Side-chain swaps in a nanobody against acylphosphatase

The target is acylphosphatase from Gammaproteobacteria: MQKKAINCIVSGRVQGVGFRMSTSQQCKLLGLKGWVRNLDNGNVEVYVCGDQNLLIQIHKWLLHGPSLAKVINVECVNTDYQEYEDFSIR

The starting nanobody, numbered sequentially like the target: DVQLVESGGGLVQAGGSLRVSCAASGRISDGSPVGWFRQAPGKEREFVAAIKWSGGISYYADSVKGRFTISRDSAKNTVYLQMNSLKPEDTAVYYCAALVISRSRGGDDDELKLYWGQGTQVTVSS

The two are predicted to dock like this:
């Protein structure tokens, strides 16, 4: 099992559209850990850790987001793995 | 593409047991997780448990660990949640959810789509 982590910045019309809730629901169903939060500049930041193949799937989903979102850009970087017990909305 | 239908909710006394079922129609790939969330009045919908459609790997919220068991019957396309040692705090509408890796029959990329059932009420009386 190969555990990795990514940190992603999502830009566009991404706040107030259920983005954090949708991300949390998907991560919990996939067994991924981490957190999602709104940034003051209007972006959404996601830290996700877990199985590398599942991180690829979450990254692909972030490119589109929930139906009410209009994602313009997603920038993900590989980052240090941190142990989390759950996936939370911050 | 996918429809989820829950059943098996009802009224049960504290300490009792109940099994809820989620029947899936449509195609769900082996890697897709299917699971349960619940929502009590005035609270946000919270994760309960999930299992990969292929079976074998399951995840539980801490609040239900040791009391609830999620399982799958592939012949019936059905996921079950066996709820034991029920507490009044478990009272909620229980929703089935599936996160399906779908599409690309005519497209380039797979995508995740989240499907929900309509929910089944579980009431635990003290």
């Amino acid at each position: 099992m190969q555990k990795k982590a990514i940190n992603c910045i999502v830009s566009g019309r991404v706040q107030g559209v259920g983005f954090r809730m949708s991300t949390s629901q998907q991560c919990k169903l996939l067994g991924l850990k981490g957190w999602v939060r709104n940034l003051d500049n209007g972006n959404v930041e996601v830290y996700v850790c877990g199985d590398q193949n599942l991180l690829i799937q979450i990254h692909k989903w972030l490119l589109h987001g929930p139906s009410l979102a209009k994602v313009i850009n997603v920038e993900c970087v590989n980052t240090d793995y941190q142990e989390y017990e759950d996936f939370s909305i911050r | 593409d996918v429809q989820l239908v829950e059943s098996g909710g009802g009224l049960v006394q504290a300490g009792g047991s109940l099994r809820v079922s989620c029947a899936a129609s449509g195609r769900i790939s082996d890697g897709s997780p299917v699971g349960w969330f619940r929502q009590a009045p005035g609270k946000e919908r919270e994760f309960v448990a999930a299992i990969k459609w292929s079976g074998g790997i399951s995840y539980y919220a801490d609040s239900v660990k040791g009391r609830f068991t999620i399982s799958r019957d592939s012949a019936k396309n059905t996921v079950y949640l066996q709820m034991n040692s029920l507490k009044p705090e478990d009272t909620a509408v229980y929703y089935c959810a599936a996160l399906v890796i779908s599409r690309s029959r005519g497209g380039d990329d797979d995508e995740l789509k989240l499907y929900w059932g309509q929910g089944t009420q579980v009431t635990v009386s003290s």

Nothing here was tested at the bench: all structures and all effects on binding are computed predictions.

The starting nanobody is our first template, the design to beat. What happens with G35N and Y59F? Its G35 grazes target L29, and Y59, in CDR2, rests on target L30 and G31. The candidate is predicted to bind far more weakly, with no reliable placement. Asparagine may crowd the space glycine leaves, or tyrosine's hydroxyl may be missed.

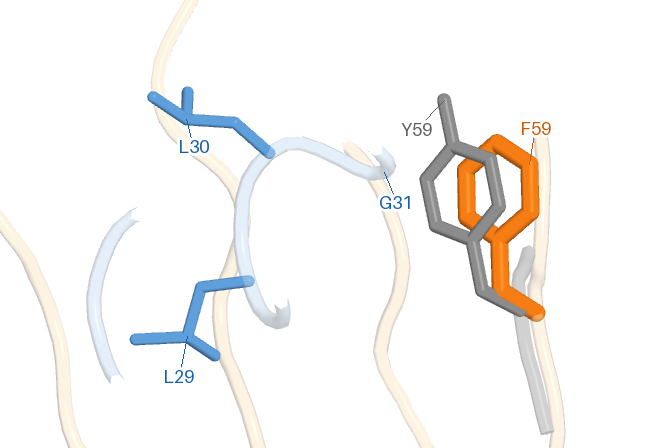
Y59F is laid onto the template's pose near target L29, L30 and G31, with the old side chain gray, the new one orange and the target blue. These views use one predicted model apiece and draw its polar contacts as dashes; the text counts only contacts that most of the models share.

How about A50Y with Y59W? These CDR2 positions meet target L29, and target L30 and G31, respectively. The predicted effect is strongly negative. The complex becomes uncertain, perhaps because two enlarged side chains compete for room along one short stretch of target.

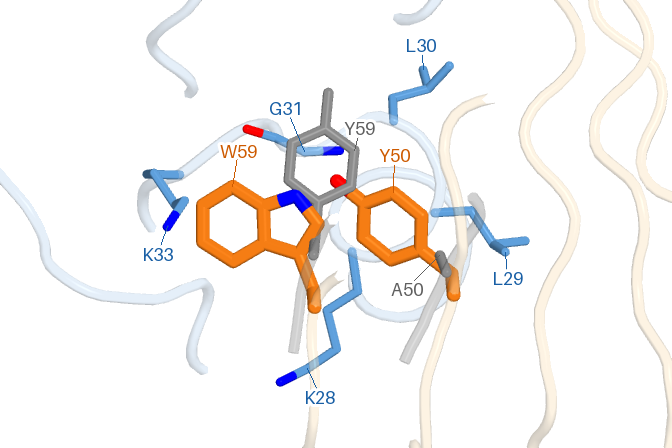
A50Y and Y59W are shown with target K28, L29, L30 and G31.

Suppose the swaps are P33D and Y59H? P33, in CDR1, lies against target L29 and L30, beside Y59's contact with target L30 and G31. Predicted binding is much weaker, and no trustworthy pose emerges. Burying aspartate's charge against leucines would be costly, though histidine's share is unknown.

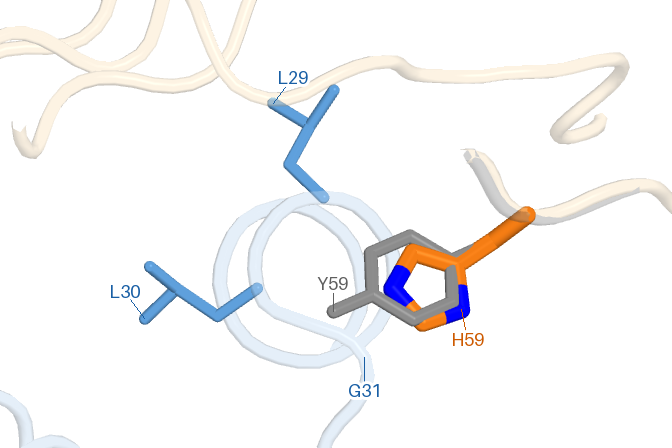
Y59H is laid onto the template's pose beside target L29, L30 and G31.

What do Y59M, A97V and L112K do together? Y59 covers target L30 and G31; in CDR3, A97 brushes target L29 and L112 meets target Q57 and W61. The effect is predicted to be sharply negative, leaving the pose unresolved. Lysine may suit a hydrophobic contact poorly, but any of the three could be responsible.

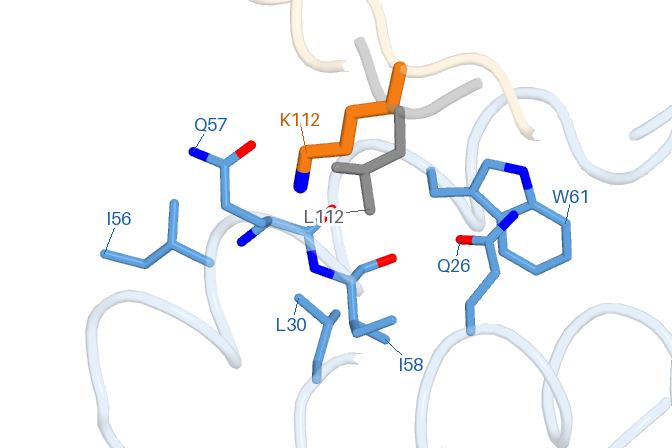
L112K is laid onto the template's pose near target L30, Q57, I58 and W61.

And P33Y with L112M? Proline touches target L29 and L30, and leucine touches target Q57 and W61. This candidate is predicted to bind more tightly and becomes the template. Y33 additionally reaches target L54, while M112 adds target L30 and I58. Elsewhere in the binder, F47 gains target L29 and D110 hydrogen-bonds to target Q57. A broad ring and a flexible methionine probably cover the hydrophobic surface more fully, though the credit cannot be divided.

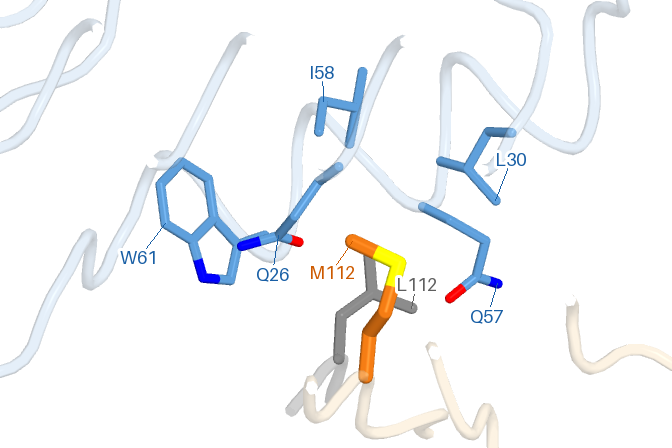
L112M is shown among target Q26, L30, Q57, I58 and W61.

Where do Y33H and I101V take us? Y33 spans target L29, L30 and L54, and I101, in CDR3, just reaches target Q57. Much weaker binding is predicted, without a dependable arrangement. Histidine is smaller and more polar than tyrosine, and valine is shorter than isoleucine, so both may give up useful packing.

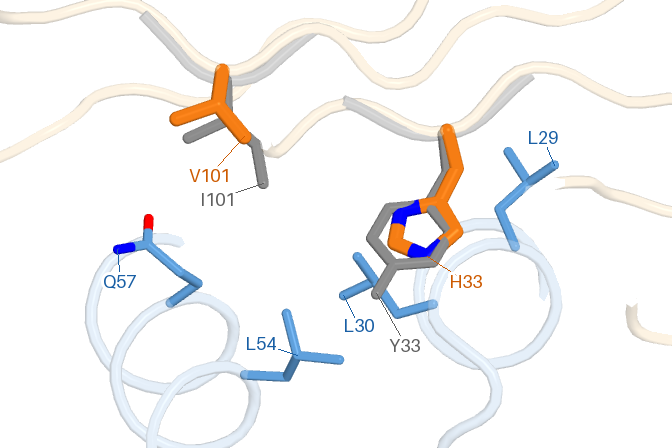
Y33H and I101V are laid onto the template's pose by target L29, L30, L54 and Q57.

What of Y33F and Y59N? The first tyrosine sits on those three target leucines, the second on target L30 and G31. The predicted effect is positive, and both swaps enter the template. F33 keeps all three leucines, suggesting that the hydroxyl is dispensable. N59 only skims target K28 through G31, so the contacts do not explain the gain.

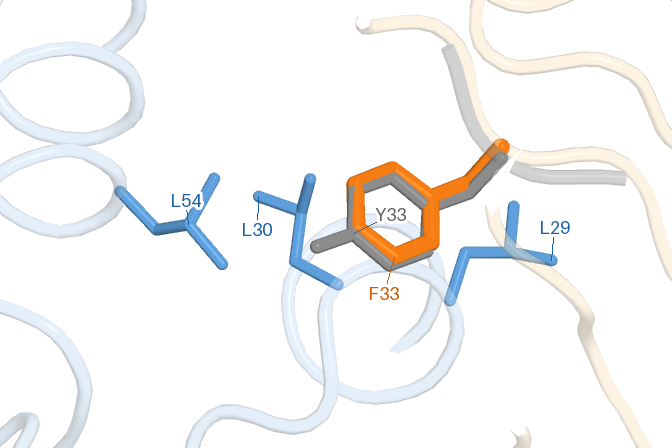
Y33F is shown with target L29, L30 and L54.

Now, what if F33M is paired with M112Y? F33 holds the three target leucines, and M112 touches target L30, Q57, I58 and W61. The candidate is expected to bind far more weakly. M33 loses target L54, Y112 retains only target Q57, and the binder's D110 loses its hydrogen bond. A rigid ring probably cannot follow methionine's path between the target's side chains.

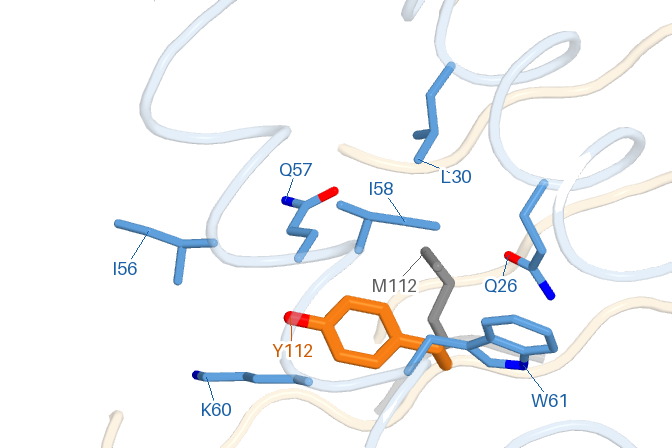
M112Y is shown near target L30, Q57, I58, K60 and W61.

How do N59H, L99V and D108H fare? N59 skims target K28 through G31. In CDR3, L99 contacts target Q26, L29 and L30, while D108 has no lasting partner. Tighter binding is predicted, so all three are carried forward. H59 hydrogen-bonds to the backbone of target K28, L29 and G31 and leans on G31. V99 keeps both leucines, the binder's L114 picks up target Q26, and H108 stays free. The backbone bonds are a plausible, unisolated source of the gain, and they suggest that aspartate was the trouble when H59 accompanied P33D.

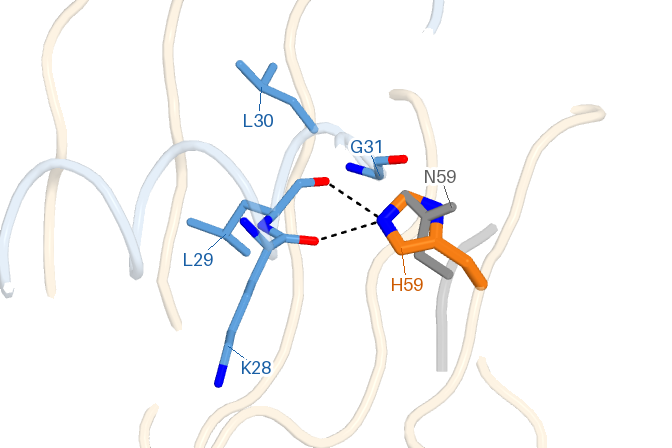
N59H is shown beside target K28, L29, L30 and G31.

Next, what about A97P and H108Q? A97 now nestles against target L29, and H108 makes no steady contact. The predicted effect is negative. P97 still meets L29 and Q108 remains free, so the contacts offer no explanation. Proline might strain the backbone at the base of CDR3.

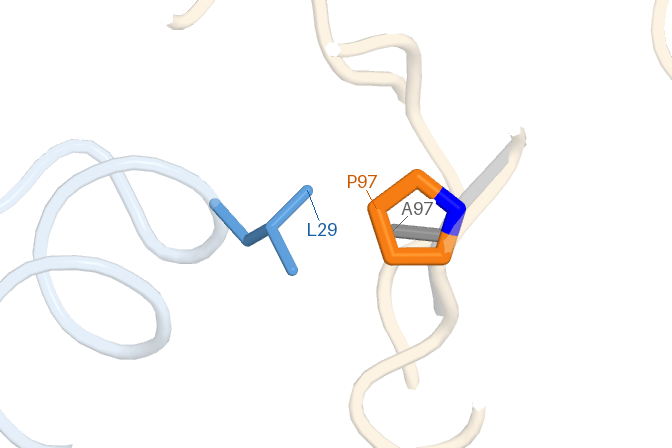
A97P is shown next to target L29.

What follows from F33V, G35A and D110N? F33 covers the target leucines, G35 grazes target L29, and D110 has both a hydrogen bond to target Q57 and a salt bridge to target K60. Predicted binding weakens greatly, and no pose can be trusted. Valine has less reach, alanine takes more room and asparagine has no charge; each could contribute.

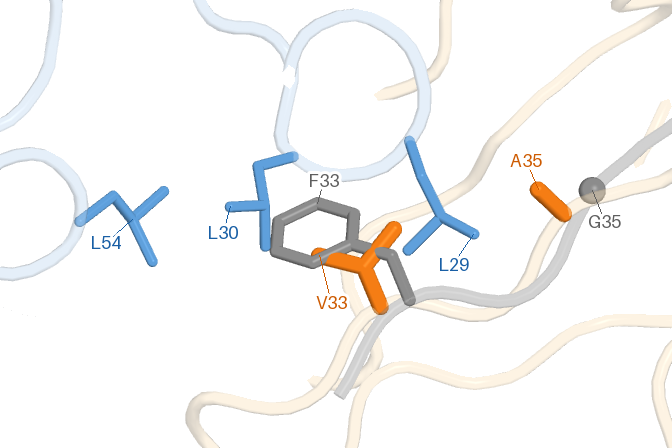
F33V and G35A are shown with target L29, L30 and L54.

Take A98Q with V99W: what would you expect? In CDR3, A98 lightly touches target L29, and V99 presses on target L29 and L30. The model predicts far weaker binding and cannot place the nanobody reliably. Leucine and valine both fit at 99, so tryptophan may simply be too large, although the longer glutamine could also interfere.

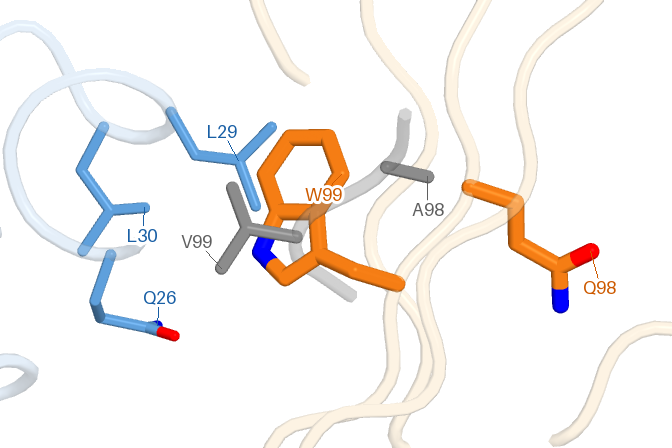
V99W and A98Q are shown near target Q26, L29 and L30.

And if we make G35Y and L114M? G35 is at the edge of target L29, and L114, in CDR3, rests on target Q26. The predicted effect is heavily negative, with the docking left in doubt. Methionine is a modest change, so the likelier cause is a large ring where there was no side chain.

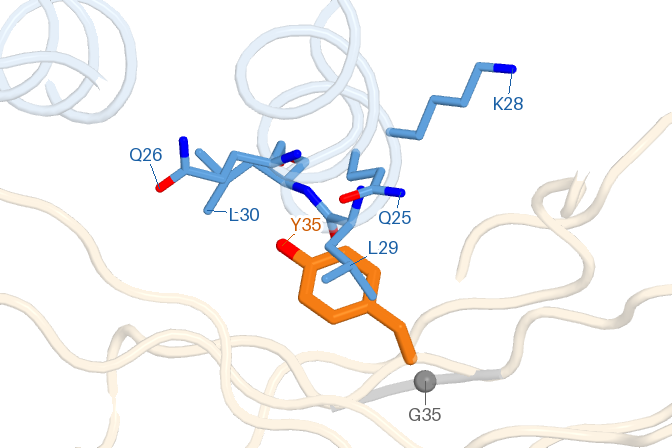
G35Y is laid onto the template's pose near target Q25, Q26, L29 and L30.

What comes of F33G, G35P and D110Y? The first two positions face the target's leucine patch, and D110 pairs with target Q57 and K60. This candidate is predicted to bind much more weakly and has no credible pose. Removing the ring, altering CDR1's backbone flexibility and erasing a charge could each be costly.

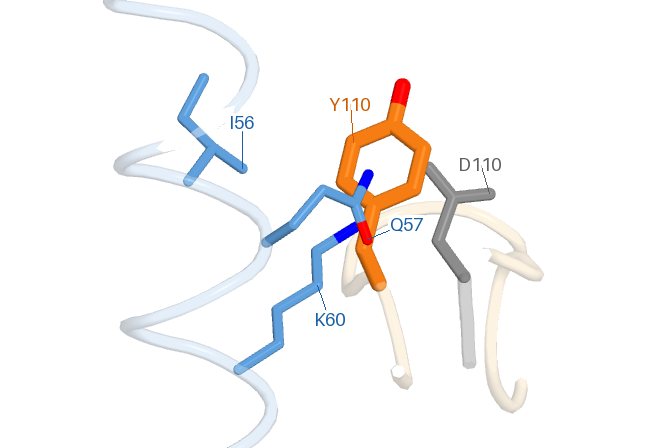
D110Y is laid onto the template's pose beside target I56, Q57 and K60.

How does D110H with M112Y turn out? D110 has those two polar links, and M112 now touches target Q26, L30, Q57, I58 and W61. The prediction is a large loss of binding. H110 merely brushes target H64, Y112 lies on target Q57 and K60, and the binder's L114 shifts from target Q26 to Q25. Tyrosine again misses the hydrophobic residues, and the lost salt bridge probably adds to the cost.

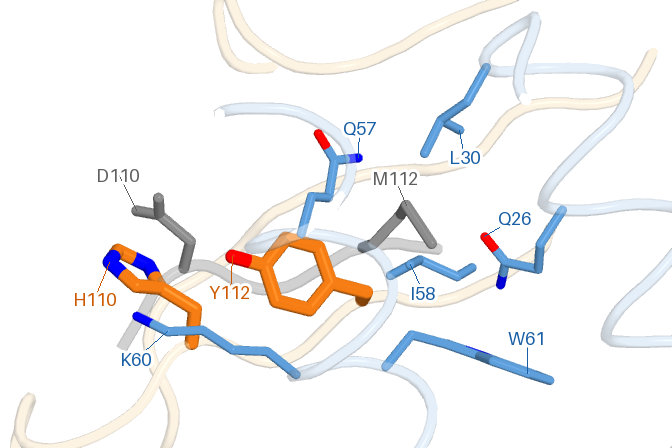
M112Y and D110H are shown with target L30, Q57, I58, K60 and W61.

What happens under F33P, H108D and D110P? F33 reaches target L29, L30 and L54, H108 is free, and D110 engages target Q57 and K60. Binding is predicted to be far weaker. P33 falls short of L54, and neither D108 nor P110 holds the target. The binder's V99 loses target L30, while M112 and L114 lose target Q26, suggesting that CDR3 loosens more widely.

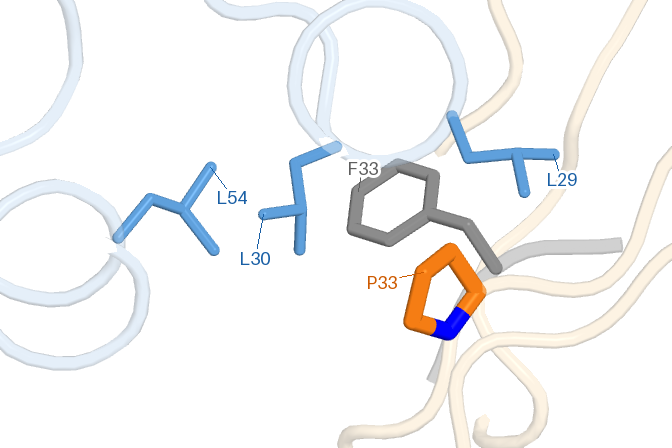
F33P is shown against target L29, L30 and L54.

What would V99T and M112N do? V99 sits on target L29 and L30, and M112 stretches across target Q26, L30, Q57, I58 and W61. The predicted effect is strongly negative. T99 keeps both leucines and hydrogen-bonds to target Q26, while N112 retains only target W61, now with a backbone hydrogen bond. The binder's F33 and A97 lose target L29, and D110 loses its bond to target Q57. The new hydrogen bonds apparently cannot repay these losses.

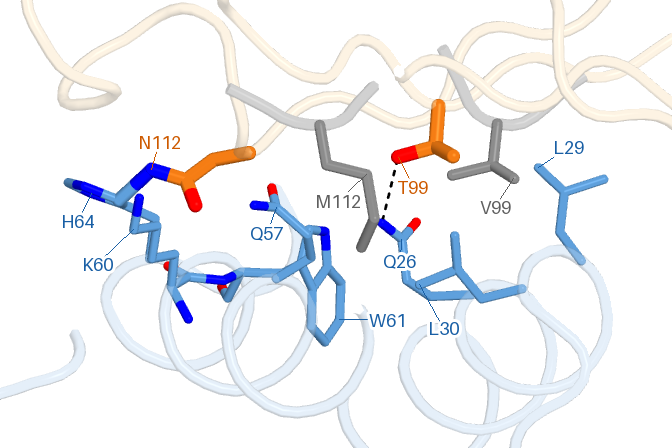
M112N and V99T are shown among target Q26, L29, L30, Q57 and W61.

The best design overall carries P33F, Y59H, L99V, D108H and L112M. It has a confidently modelled interface and is predicted to bind far more tightly than the start: DVQLVESGGGLVQAGGSLRVSCAASGRISDGSFVGWFRQAPGKEREFVAAIKWSGGISHYADSVKGRFTISRDSAKNTVYLQMNSLKPEDTAVYYCAAVVISRSRGGHDDEMKLYWGQGTQVTVSS

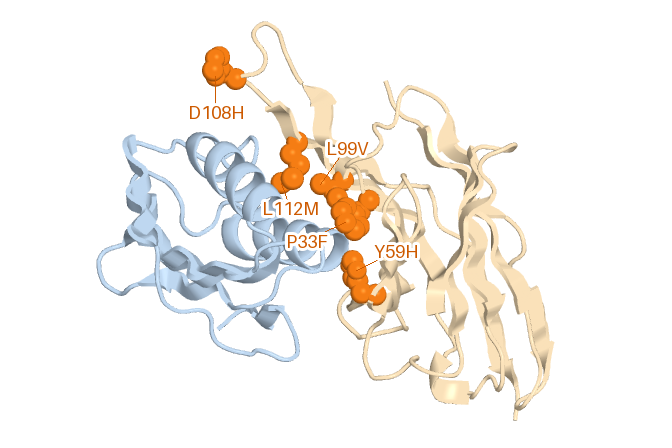
The final complex shows the target in pale blue, the binder in pale orange and the side chains that differ from the start as orange spheres.

So what does this target want? The predictions favor hydrophobic cover for its helical patch of L29, L30, L54, I58 and W61. On the binder, that means phenylalanine or tyrosine at 33, a modest aliphatic residue at 99 and flexible methionine at 112, supported by framework F37, F47 and W116 and by L114. At the edges, they favor histidine at 59 for the target's backbone around G31, and aspartate at 110 for target Q57 and K60.

Because swaps always came in groups, the cautions are inferences too. The predictions favor keeping the binder's G35, A50, A97 and A98 small, and avoiding charged or small residues at 33, tryptophan at 99, loss of the charge at 110, and tyrosine, lysine or asparagine at 112.